Student: The target is the bacteriocin immunity protein from Leuconostoc.

Target sequence: MNSQKQQLWDNMSVLVTDNTLSEMEKEILGIANKALRGGLDEEMIAIDLKHELSFLSSNQPLSKNMGPFLTELSRLYLDYDRRDNMSI

Starting antibody Fv: VH: QVQLVQSGAEVKKPGASVKVSCKASGYTFTDQYMNWVRQATGQGLEWMGWIDPDDGLTGYAQKFQGRVTMTRNTSISTAYMELSSLRSEDTAVYYCARLDFPVLKLFFGYWGQGTTVTVSS VL: QSVLTQPPSVSAAPGQKVTISCSGSSSNIGRFAVSWYQQLPGTAPKLLIYDNNKRASGIPDRFSGSKSGTSATLGITGLQTGDEADYYCGTRGPNGPASSVFGGGTKLTVL

Co-folded model of the target and the binder:
Amino acid sequence: MNSQKQQLWDNMSVLVTDNTLSEMEKEILGIANKALRGGLDEEMIAIDLKHELSFLSSNQPLSKNMGPFLTELSRLYLDYDRRDNMSI
Amino acid sequence: QVQLVQSGAEVKKPGASVKVSCKASGYTFTDQYMNWVRQATGQGLEWMGWIDPDDGLTGYAQKFQGRVTMTRNTSISTAYMELSSLRSEDTAVYYCARLDFPVLKLFFGYWGQGTTVTVSS
Amino acid sequence: QSVLTQPPSVSAAPGQKVTISCSGSSSNIGRFAVSWYQQLPGTAPKLLIYDNNKRASGIPDRFSGSKSGTSATLGITGLQTGDEADYYCGTRGPNGPASSVFGGGTKLTVL
Repeated sequence: MNSQKQQLWDNMSVLVTDNTLSEMEKEILGIANKALRGGLDEEMIAIDLKHELSFLSSNQPLSKNMGPFLTELSRLYLDYDRRDNMSI
Repeated sequence: QVQLVQSGAEVKKPGASVKVSCKASGYTFTDQYMNWVRQATGQGLEWMGWIDPDDGLTGYAQKFQGRVTMTRNTSISTAYMELSSLRSEDTAVYYCARLDFPVLKLFFGYWGQGTTVTVSS
Repeated sequence: QSVLTQPPSVSAAPGQKVTISCSGSSSNIGRFAVSWYQQLPGTAPKLLIYDNNKRASGIPDRFSGSKSGTSATLGITGLQTGDEADYYCGTRGPNGPASSVFGGGTKLTVL
């Protein structure tokens, strides 16, 4: 995992405790953080996290501090929304 | 190797409370959410809620808000579900179930053996 | 009241194939992964299928899962008398990303 990806996940661990986030946003990030600490592949976490946040945002705007995180997540894991995401 | 072992059957009167335990082994207890699911005789599975054993945060099904309390003791790897103000329709088998991988696609890979709770006068 | 609808019962002879449907909506099955559970008489549920079509460890390949639109299907081929059980679908529930909901269950009888 490169340093930009590591910084993304480090930022998520701080964001999980941000009381300006909605309860659903904190739950989503909390589950993802637990999976990351448990050794689940971070590429799988990124795919699922984008899916959950996309669904949440379709119902109402995400909290202000979620915006930069989602933007960076999408930039760093762009190809993992595609059908041609190869193993490894 | 993962095991969830629940406390024994309970018989309660209406208005009482019951507390069911679920002892986990074979994995790091604080790494996974624990869930509770109940099943009345001849009925389907009904999800009650989850607890994160790491920090004690919970999320309950709306039906049980105000009557259910989920707790844990990490030193003995044990989760608890307490249901108060019992009624006859709370007669059911209560299961603990561990949330399994992958992280955001919910499924229950491991289940306790079930605890029968009977509420009768 | 289950938001996921399953037929109450299905039956077939040993060696045959059955399918069990699970009908939901665009807000659940249409968007989130489906899992399937087997409950043999007098026992706790056991995971069969997760993430729509992936078999749990130790589950033989005669059990299969699929999803199309807002419906999911459990398939069982080469039916055995030991397959007689209740089968439940499950997916993400309405109370948040960690919540769950189950279908009403399907009793499989092997005749």

Tutor: All structures and binding outcomes here are computed predictions, not measurements.

Student: Numbering each chain sequentially, the first mutant has L to R at heavy position 57, where the leucine has no steady target contact. Does this tend to improve or spoil predicted binding?

Tutor: It seems to do neither. The arginine finds no steady partner either, and the start remains the best design so far.

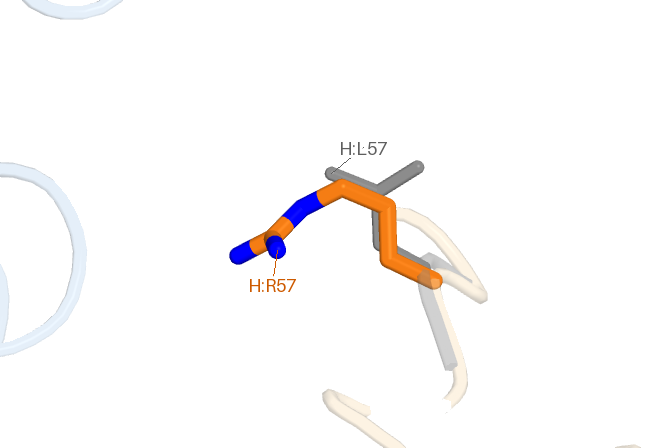
L to R at heavy position 57, old side chain gray and new orange, with no target residue (blue in other close-ups) near enough to draw. The close-ups each come from a single predicted structure, whose polar contacts are dashed; the text counts only contacts that most of the models share.

Student: Light P97 rests against target E27 and I28. Is P to L at position 97 expected to increase affinity?

Tutor: No, a decrease is expected. The mutant cannot be placed reliably on the target, so its contacts are unknown. Proline's rigid ring may help shape this loop.

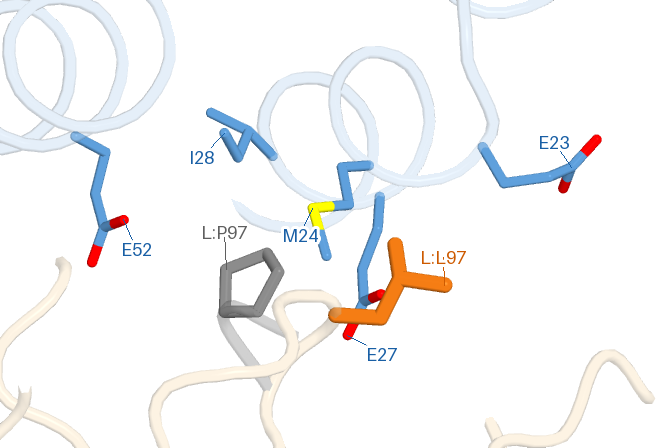
P to L at light position 97, overlaid on the earlier pose near target E27 and I28.

Student: Heavy D52 forms a salt bridge with target K34, and light S99 grazes target E27. Verdict on D to G at heavy position 52 with S to G at light position 99?

Tutor: Strongly detrimental in the prediction, with no dependable pose. Losing a charge pair and loosening two loops with glycine could both contribute.

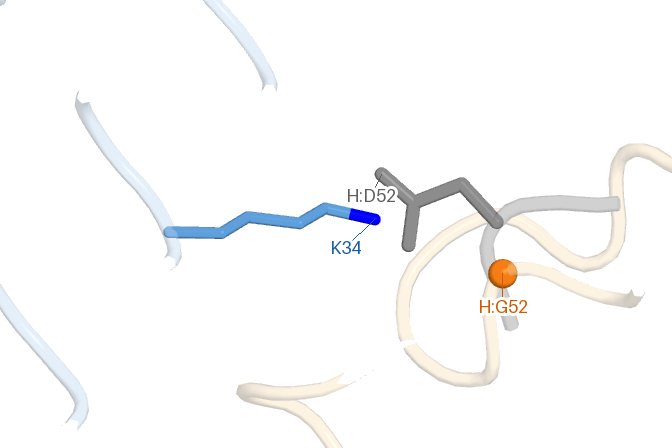
D to G at heavy position 52, beside target K34.

Student: Heavy Q32 brushes target K34, while heavy D54 pairs with target R37. Do Q to L at position 32 and D to K at position 54 together improve or spoil modelled binding?

Tutor: They spoil it badly, and no convincing complex emerges. Lysine would bring a positive charge toward target R37, so repulsion is plausible, but the effects of the two replacements cannot be separated.

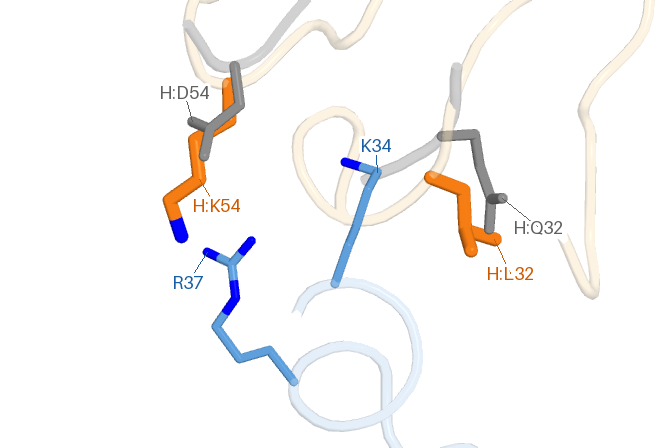
Q to L at heavy position 32 and D to K at heavy position 54, with target K34 and R37.

Student: Is higher affinity expected from D to Y at heavy position 54, the partner of target R37, plus F to P at heavy position 101, which leans on target L40?

Tutor: No, little change is expected. Heavy Y54 only skims target K34 and R37, and heavy P101 skims target A35 and L40, while heavy L106 gains contact with target I31. The salt bridge seems dispensable in this combination, perhaps because that new packing compensates. Neither replacement is kept.

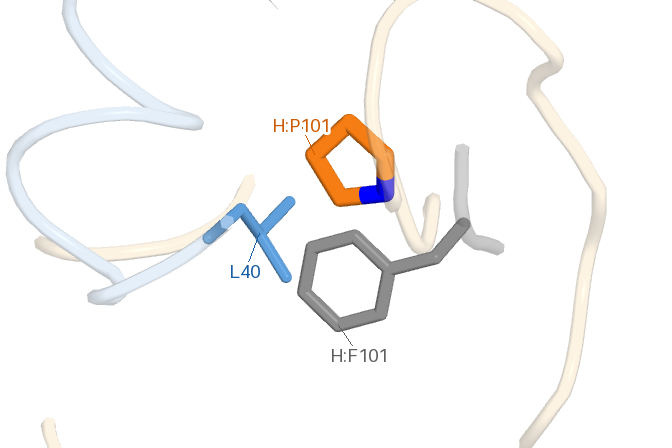
F to P at heavy position 101, beside target L40.

Student: Heavy P102 lightly touches target L40 and D48. Verdict on P to M at position 102?

Tutor: Predicted to be neutral. Methionine makes only glancing contact with target L40, M44 and D48. Heavy D31 gains a salt bridge to target R37 and heavy L106 meets target I31, but these bring no evident benefit, so proline stays.

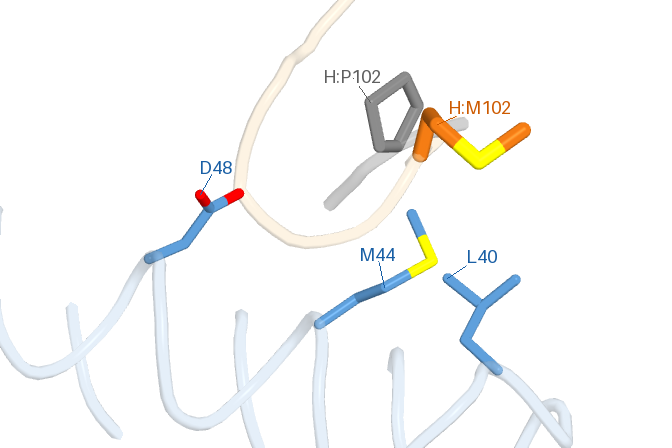
P to M at heavy position 102, with target L40, M44 and D48.

Student: Heavy Y33 lies against target I31 and K34. Light R31 contacts target F55 and has a backbone hydrogen bond with target H51. How do Y to E at heavy position 33 and R to L at light position 31 affect predicted binding?

Tutor: They spoil it severely, leaving no trustworthy pose. Glutamate is probably a poor substitute for an aromatic ring against nonpolar target I31, though the light replacement may also matter.

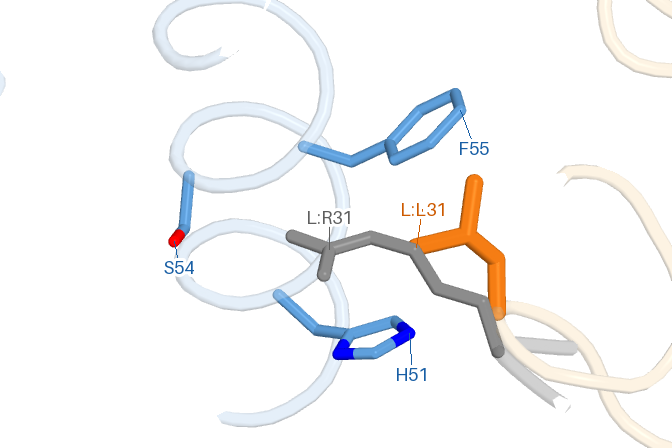
R to L at light position 31, overlaid on the earlier pose near target H51, S54 and F55.

Student: Light A98 touches target E27 and hydrogen-bonds to it through the backbone. Is A to D at position 98 expected to increase affinity?

Tutor: No, a large decrease is expected. The binding geometry becomes uncertain, but a likely cause is the negative charge placed beside the equally negative target E27.

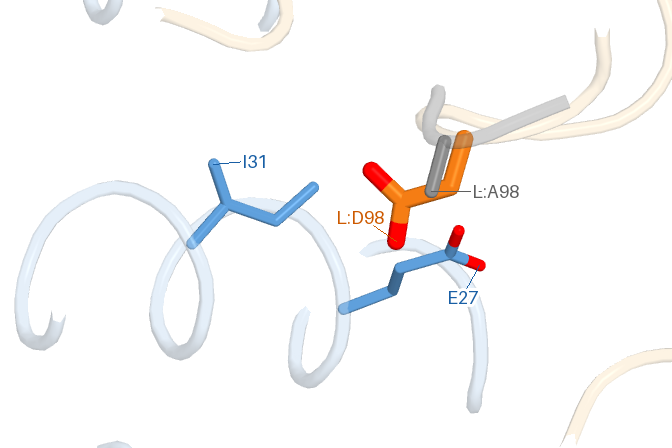
A to D at light position 98, overlaid on the earlier pose near target E27 and I31.

Student: Heavy L104 sits against target I31, D48 and E52. Verdict on L to F at position 104?

Tutor: Highly beneficial in the prediction, making this the best design so far. Phenylalanine keeps those contacts and also reaches target I28 and L49. Elsewhere, heavy D31 gains a salt bridge with target R37, and heavy K105 loses its bridge with target D48. The larger ring probably fills a hydrophobic patch between the target's helices more completely.

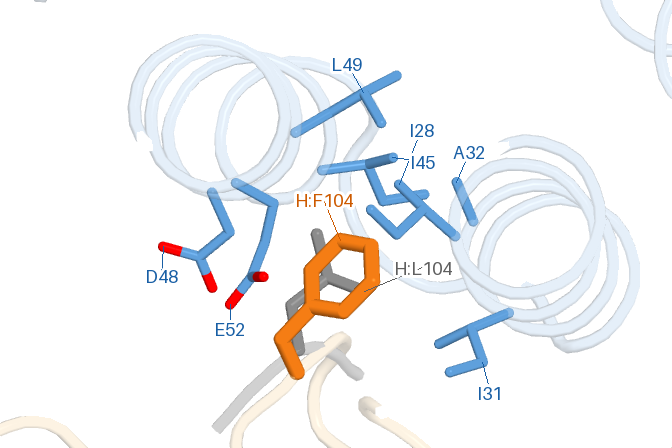
L to F at heavy position 104, among target I28, I31, D48, L49 and E52.

Student: With heavy F104 carried forward, does A to L at light position 98, where alanine contacts target E27, tend to improve or spoil modelled binding?

Tutor: It tends to improve it, and this becomes the best design so far. Leucine lies against target E27 and I31, although the backbone hydrogen bond drops out. Unlike aspartate, it offers a nonpolar surface to the isoleucine and no charge to repel the glutamate, which may explain the gain.

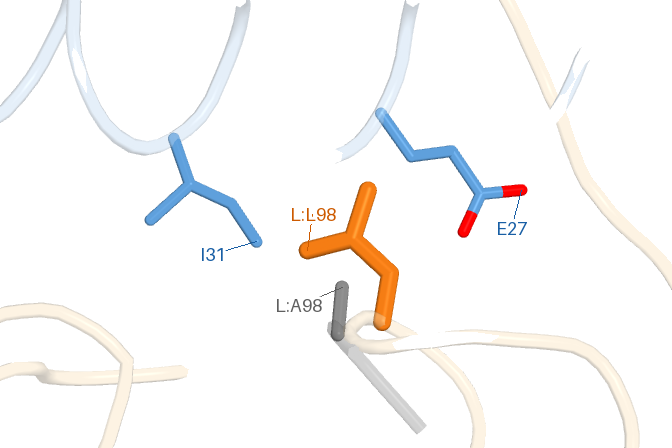
A to L at light position 98, with target E27 and I31.

Student: In that design, light G96 just grazes target M24 and E27. Is G to Y at position 96 expected to increase affinity?

Tutor: No, a decrease is expected. Yet tyrosine settles against target E23, M24 and E27, and light L98 regains the backbone hydrogen bond to target E27. The contacts do not explain the loss; perhaps the bulky ring strains the loop.

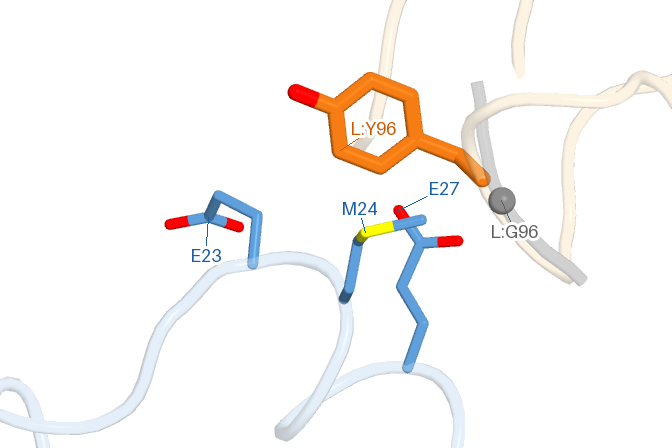
G to Y at light position 96, with target E23, M24 and E27.

Student: Heavy Y33 now hydrogen-bonds to the backbone of target I31, besides resting on that residue and target K34. Verdict on Y to M at position 33?

Tutor: Predicted to be very detrimental. Methionine retains only a faint touch on target K34, and heavy F101 trades contact with target A35 for I31. Tyrosine apparently supplies both a broad ring for packing and a hydroxyl for hydrogen bonding, and methionine has neither.

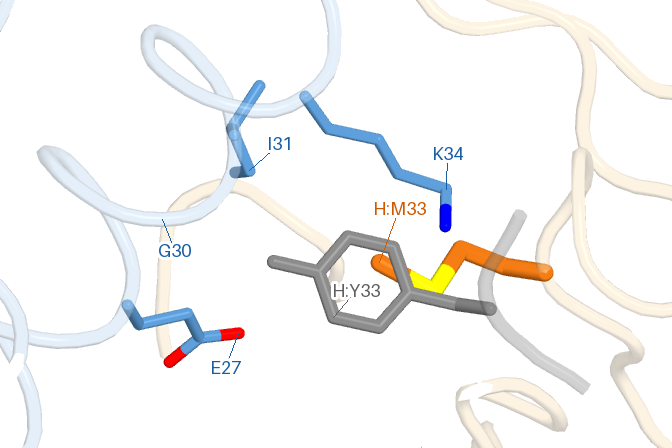
Y to M at heavy position 33, with target E27, G30, I31 and K34.

Student: Target K34 is held by a backbone hydrogen bond from heavy T30 and a salt bridge from heavy D52. Do T to V at position 30 and D to Y at position 52 improve or spoil predicted binding?

Tutor: They spoil it greatly. Heavy V30 has no stable contact, and heavy Y52 leans on target K34, whose salt bridge passes to heavy D55. Heavy P102 reaches target M44 and light R31 regains its backbone bond with target H51. However, heavy Y33 loses its packing against target I31 and K34, as does heavy W50 against target E27. The pair seems to disturb these aromatic neighbours, though neither replacement can be blamed alone.

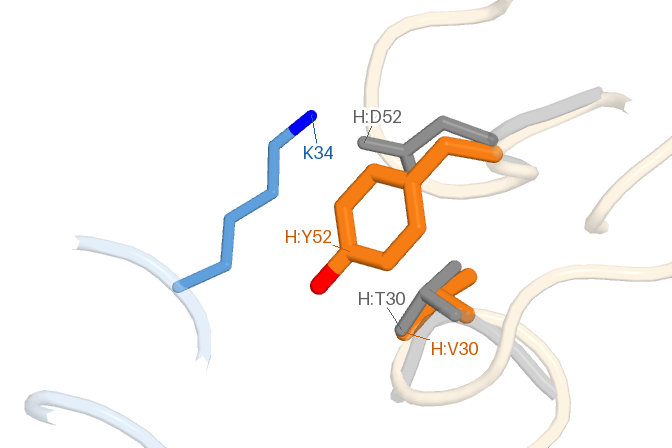
T to V at heavy position 30 and D to Y at heavy position 52 near target K34, with the old binder overlaid on the new pose.

Student: Light G93 makes no lasting contact with the target. Verdict on G to P at position 93?

Tutor: Neutral, as computed. Proline makes none either, and the loop seems to tolerate it. Glycine stays.

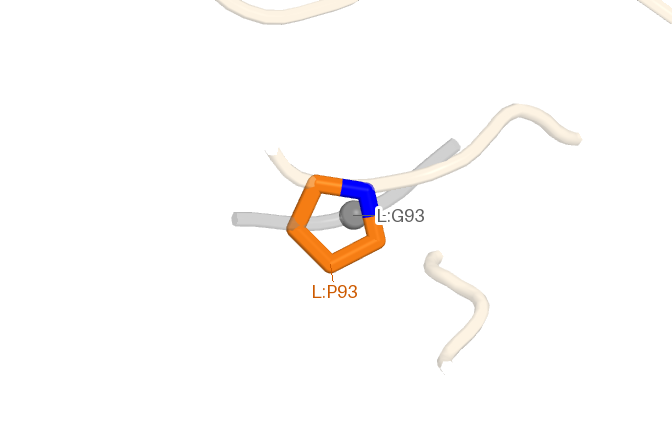
G to P at light position 93, with no target residue near enough to draw.

Student: Heavy F101 now contacts target K34 and A35, and light P97 contacts target E27 and I31. Should we expect higher affinity from F to I at heavy position 101 with P to R at light position 97?

Tutor: No, a steep decrease is expected. Heavy I101 only brushes target I31, K34 and L40. Light R97 forms a salt bridge with target E23 and still meets E27, but heavy Y33 and W50 lose their packing against target I31 and E27, respectively. The new charge pair probably cannot repay the lost fit, whichever replacement causes that loss.

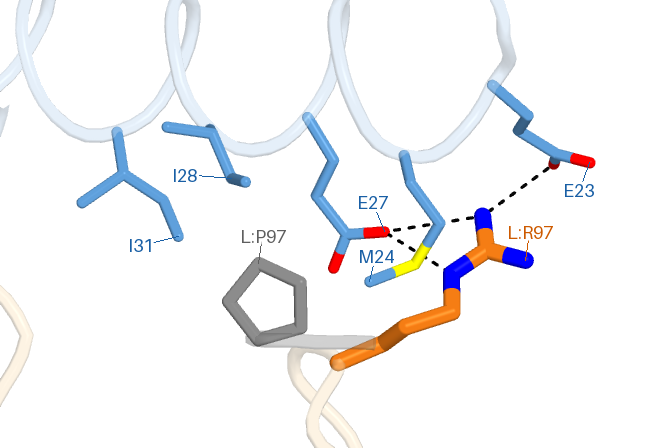
P to R at light position 97, with target E23, M24, E27, I28 and I31.

Student: Heavy L57 has no steady partner, and heavy P102 skims target L40. Does combining L to R at position 57 with P to I at position 102 improve or spoil modelled binding?

Tutor: It tends to improve it, so both enter the best design so far. Heavy R57 forms a salt bridge with target E23 and lies along K26, while heavy I102 lightly touches target L40 and M44. Heavy V103 gains packing against target M44, and light L98 recovers its backbone bond to target E27. The salt bridge may help, but this arginine alone is neutral in the starting design, so neither replacement earns sole credit.

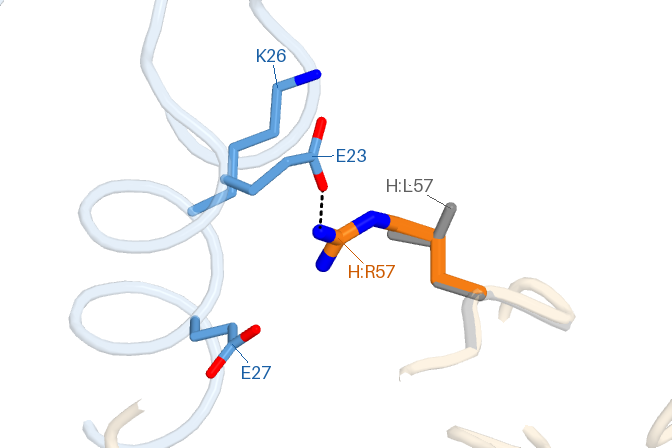
L to R at heavy position 57, with target E23, K26 and E27.

Student: Light G96 still grazes target M24 and E27. Is G to S at position 96 expected to increase affinity?

Tutor: No, essentially no change is expected. Serine hydrogen-bonds to target E27, and light P97 gains contact with target M24. A small residue seems to fit, but its new bond may merely replace one with water. It is not kept.

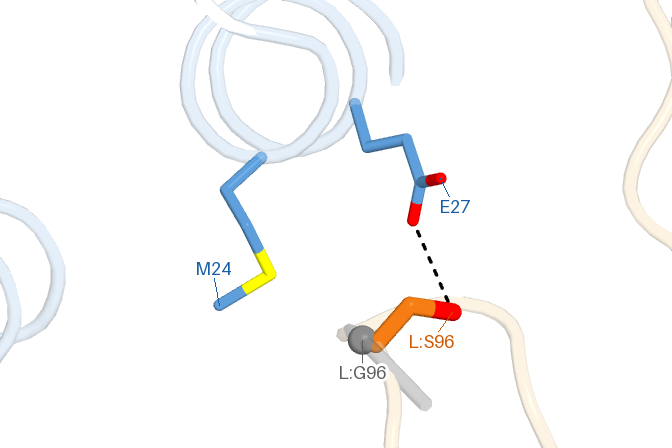
G to S at light position 96, with target M24 and E27.

Student: Light R31 rests on target F55. Verdict on R to H at position 31?

Tutor: Neutral in the prediction, so arginine stays. Histidine also rests on target F55, and light P97 picks up target M24. Either side chain can apparently cover that aromatic ring.

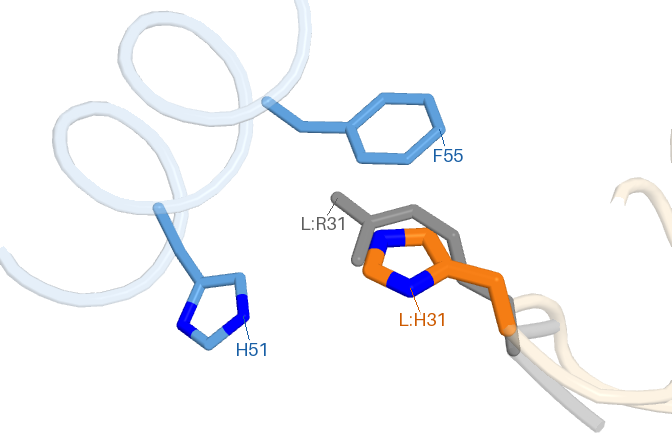
R to H at light position 31, with target H51 and F55.

Student: Which design is best overall?

Tutor: The one with L to R at heavy position 57, P to I at heavy position 102, L to F at heavy position 104 and A to L at light position 98. It is predicted to bind far better than the start, and its interface is modelled with confidence.

Its sequence: VH: QVQLVQSGAEVKKPGASVKVSCKASGYTFTDQYMNWVRQATGQGLEWMGWIDPDDGRTGYAQKFQGRVTMTRNTSISTAYMELSSLRSEDTAVYYCARLDFIVFKLFFGYWGQGTTVTVSS VL: QSVLTQPPSVSAAPGQKVTISCSGSSSNIGRFAVSWYQQLPGTAPKLLIYDNNKRASGIPDRFSGSKSGTSATLGITGLQTGDEADYYCGTRGPNGPLSSVFGGGTKLTVL

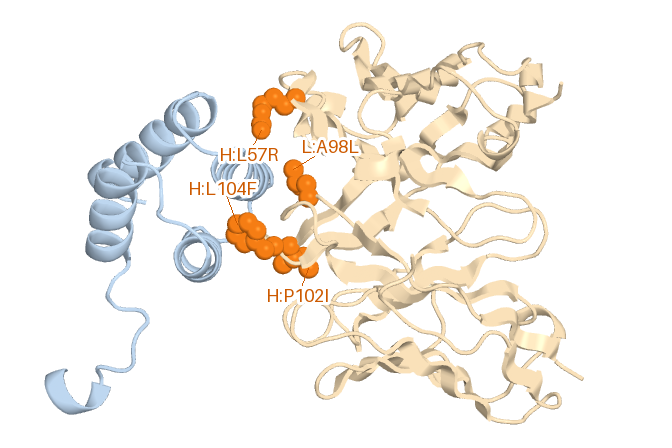
The whole final complex, target pale blue and binder pale orange, with side chains that differ from the start as orange spheres.

Student: What does this target want from a binder?

Tutor: The predictions favor close nonpolar packing around target I31. That means phenylalanine at heavy position 104, reaching target I28 and L49, leucine at light position 98, and tyrosine at heavy position 33 with its hydrogen bond. They also favor keeping proline at light position 97 and a small residue at light position 96.

Around that core, the favored design pairs opposite charges: heavy D52 with target K34, heavy D54 with target R37, heavy R57 with target E23, and light R92 with target E52. Their individual worth is less certain, although both mutants lacking heavy D52 fare much worse.

The predictions argue against an acid at light position 98, a bulky ring at light position 96, losing the tyrosine at heavy position 33 and, more tentatively, a positive charge at heavy position 54. Extra contacts alone are not enough, especially when they come at the expense of the existing aromatic packing.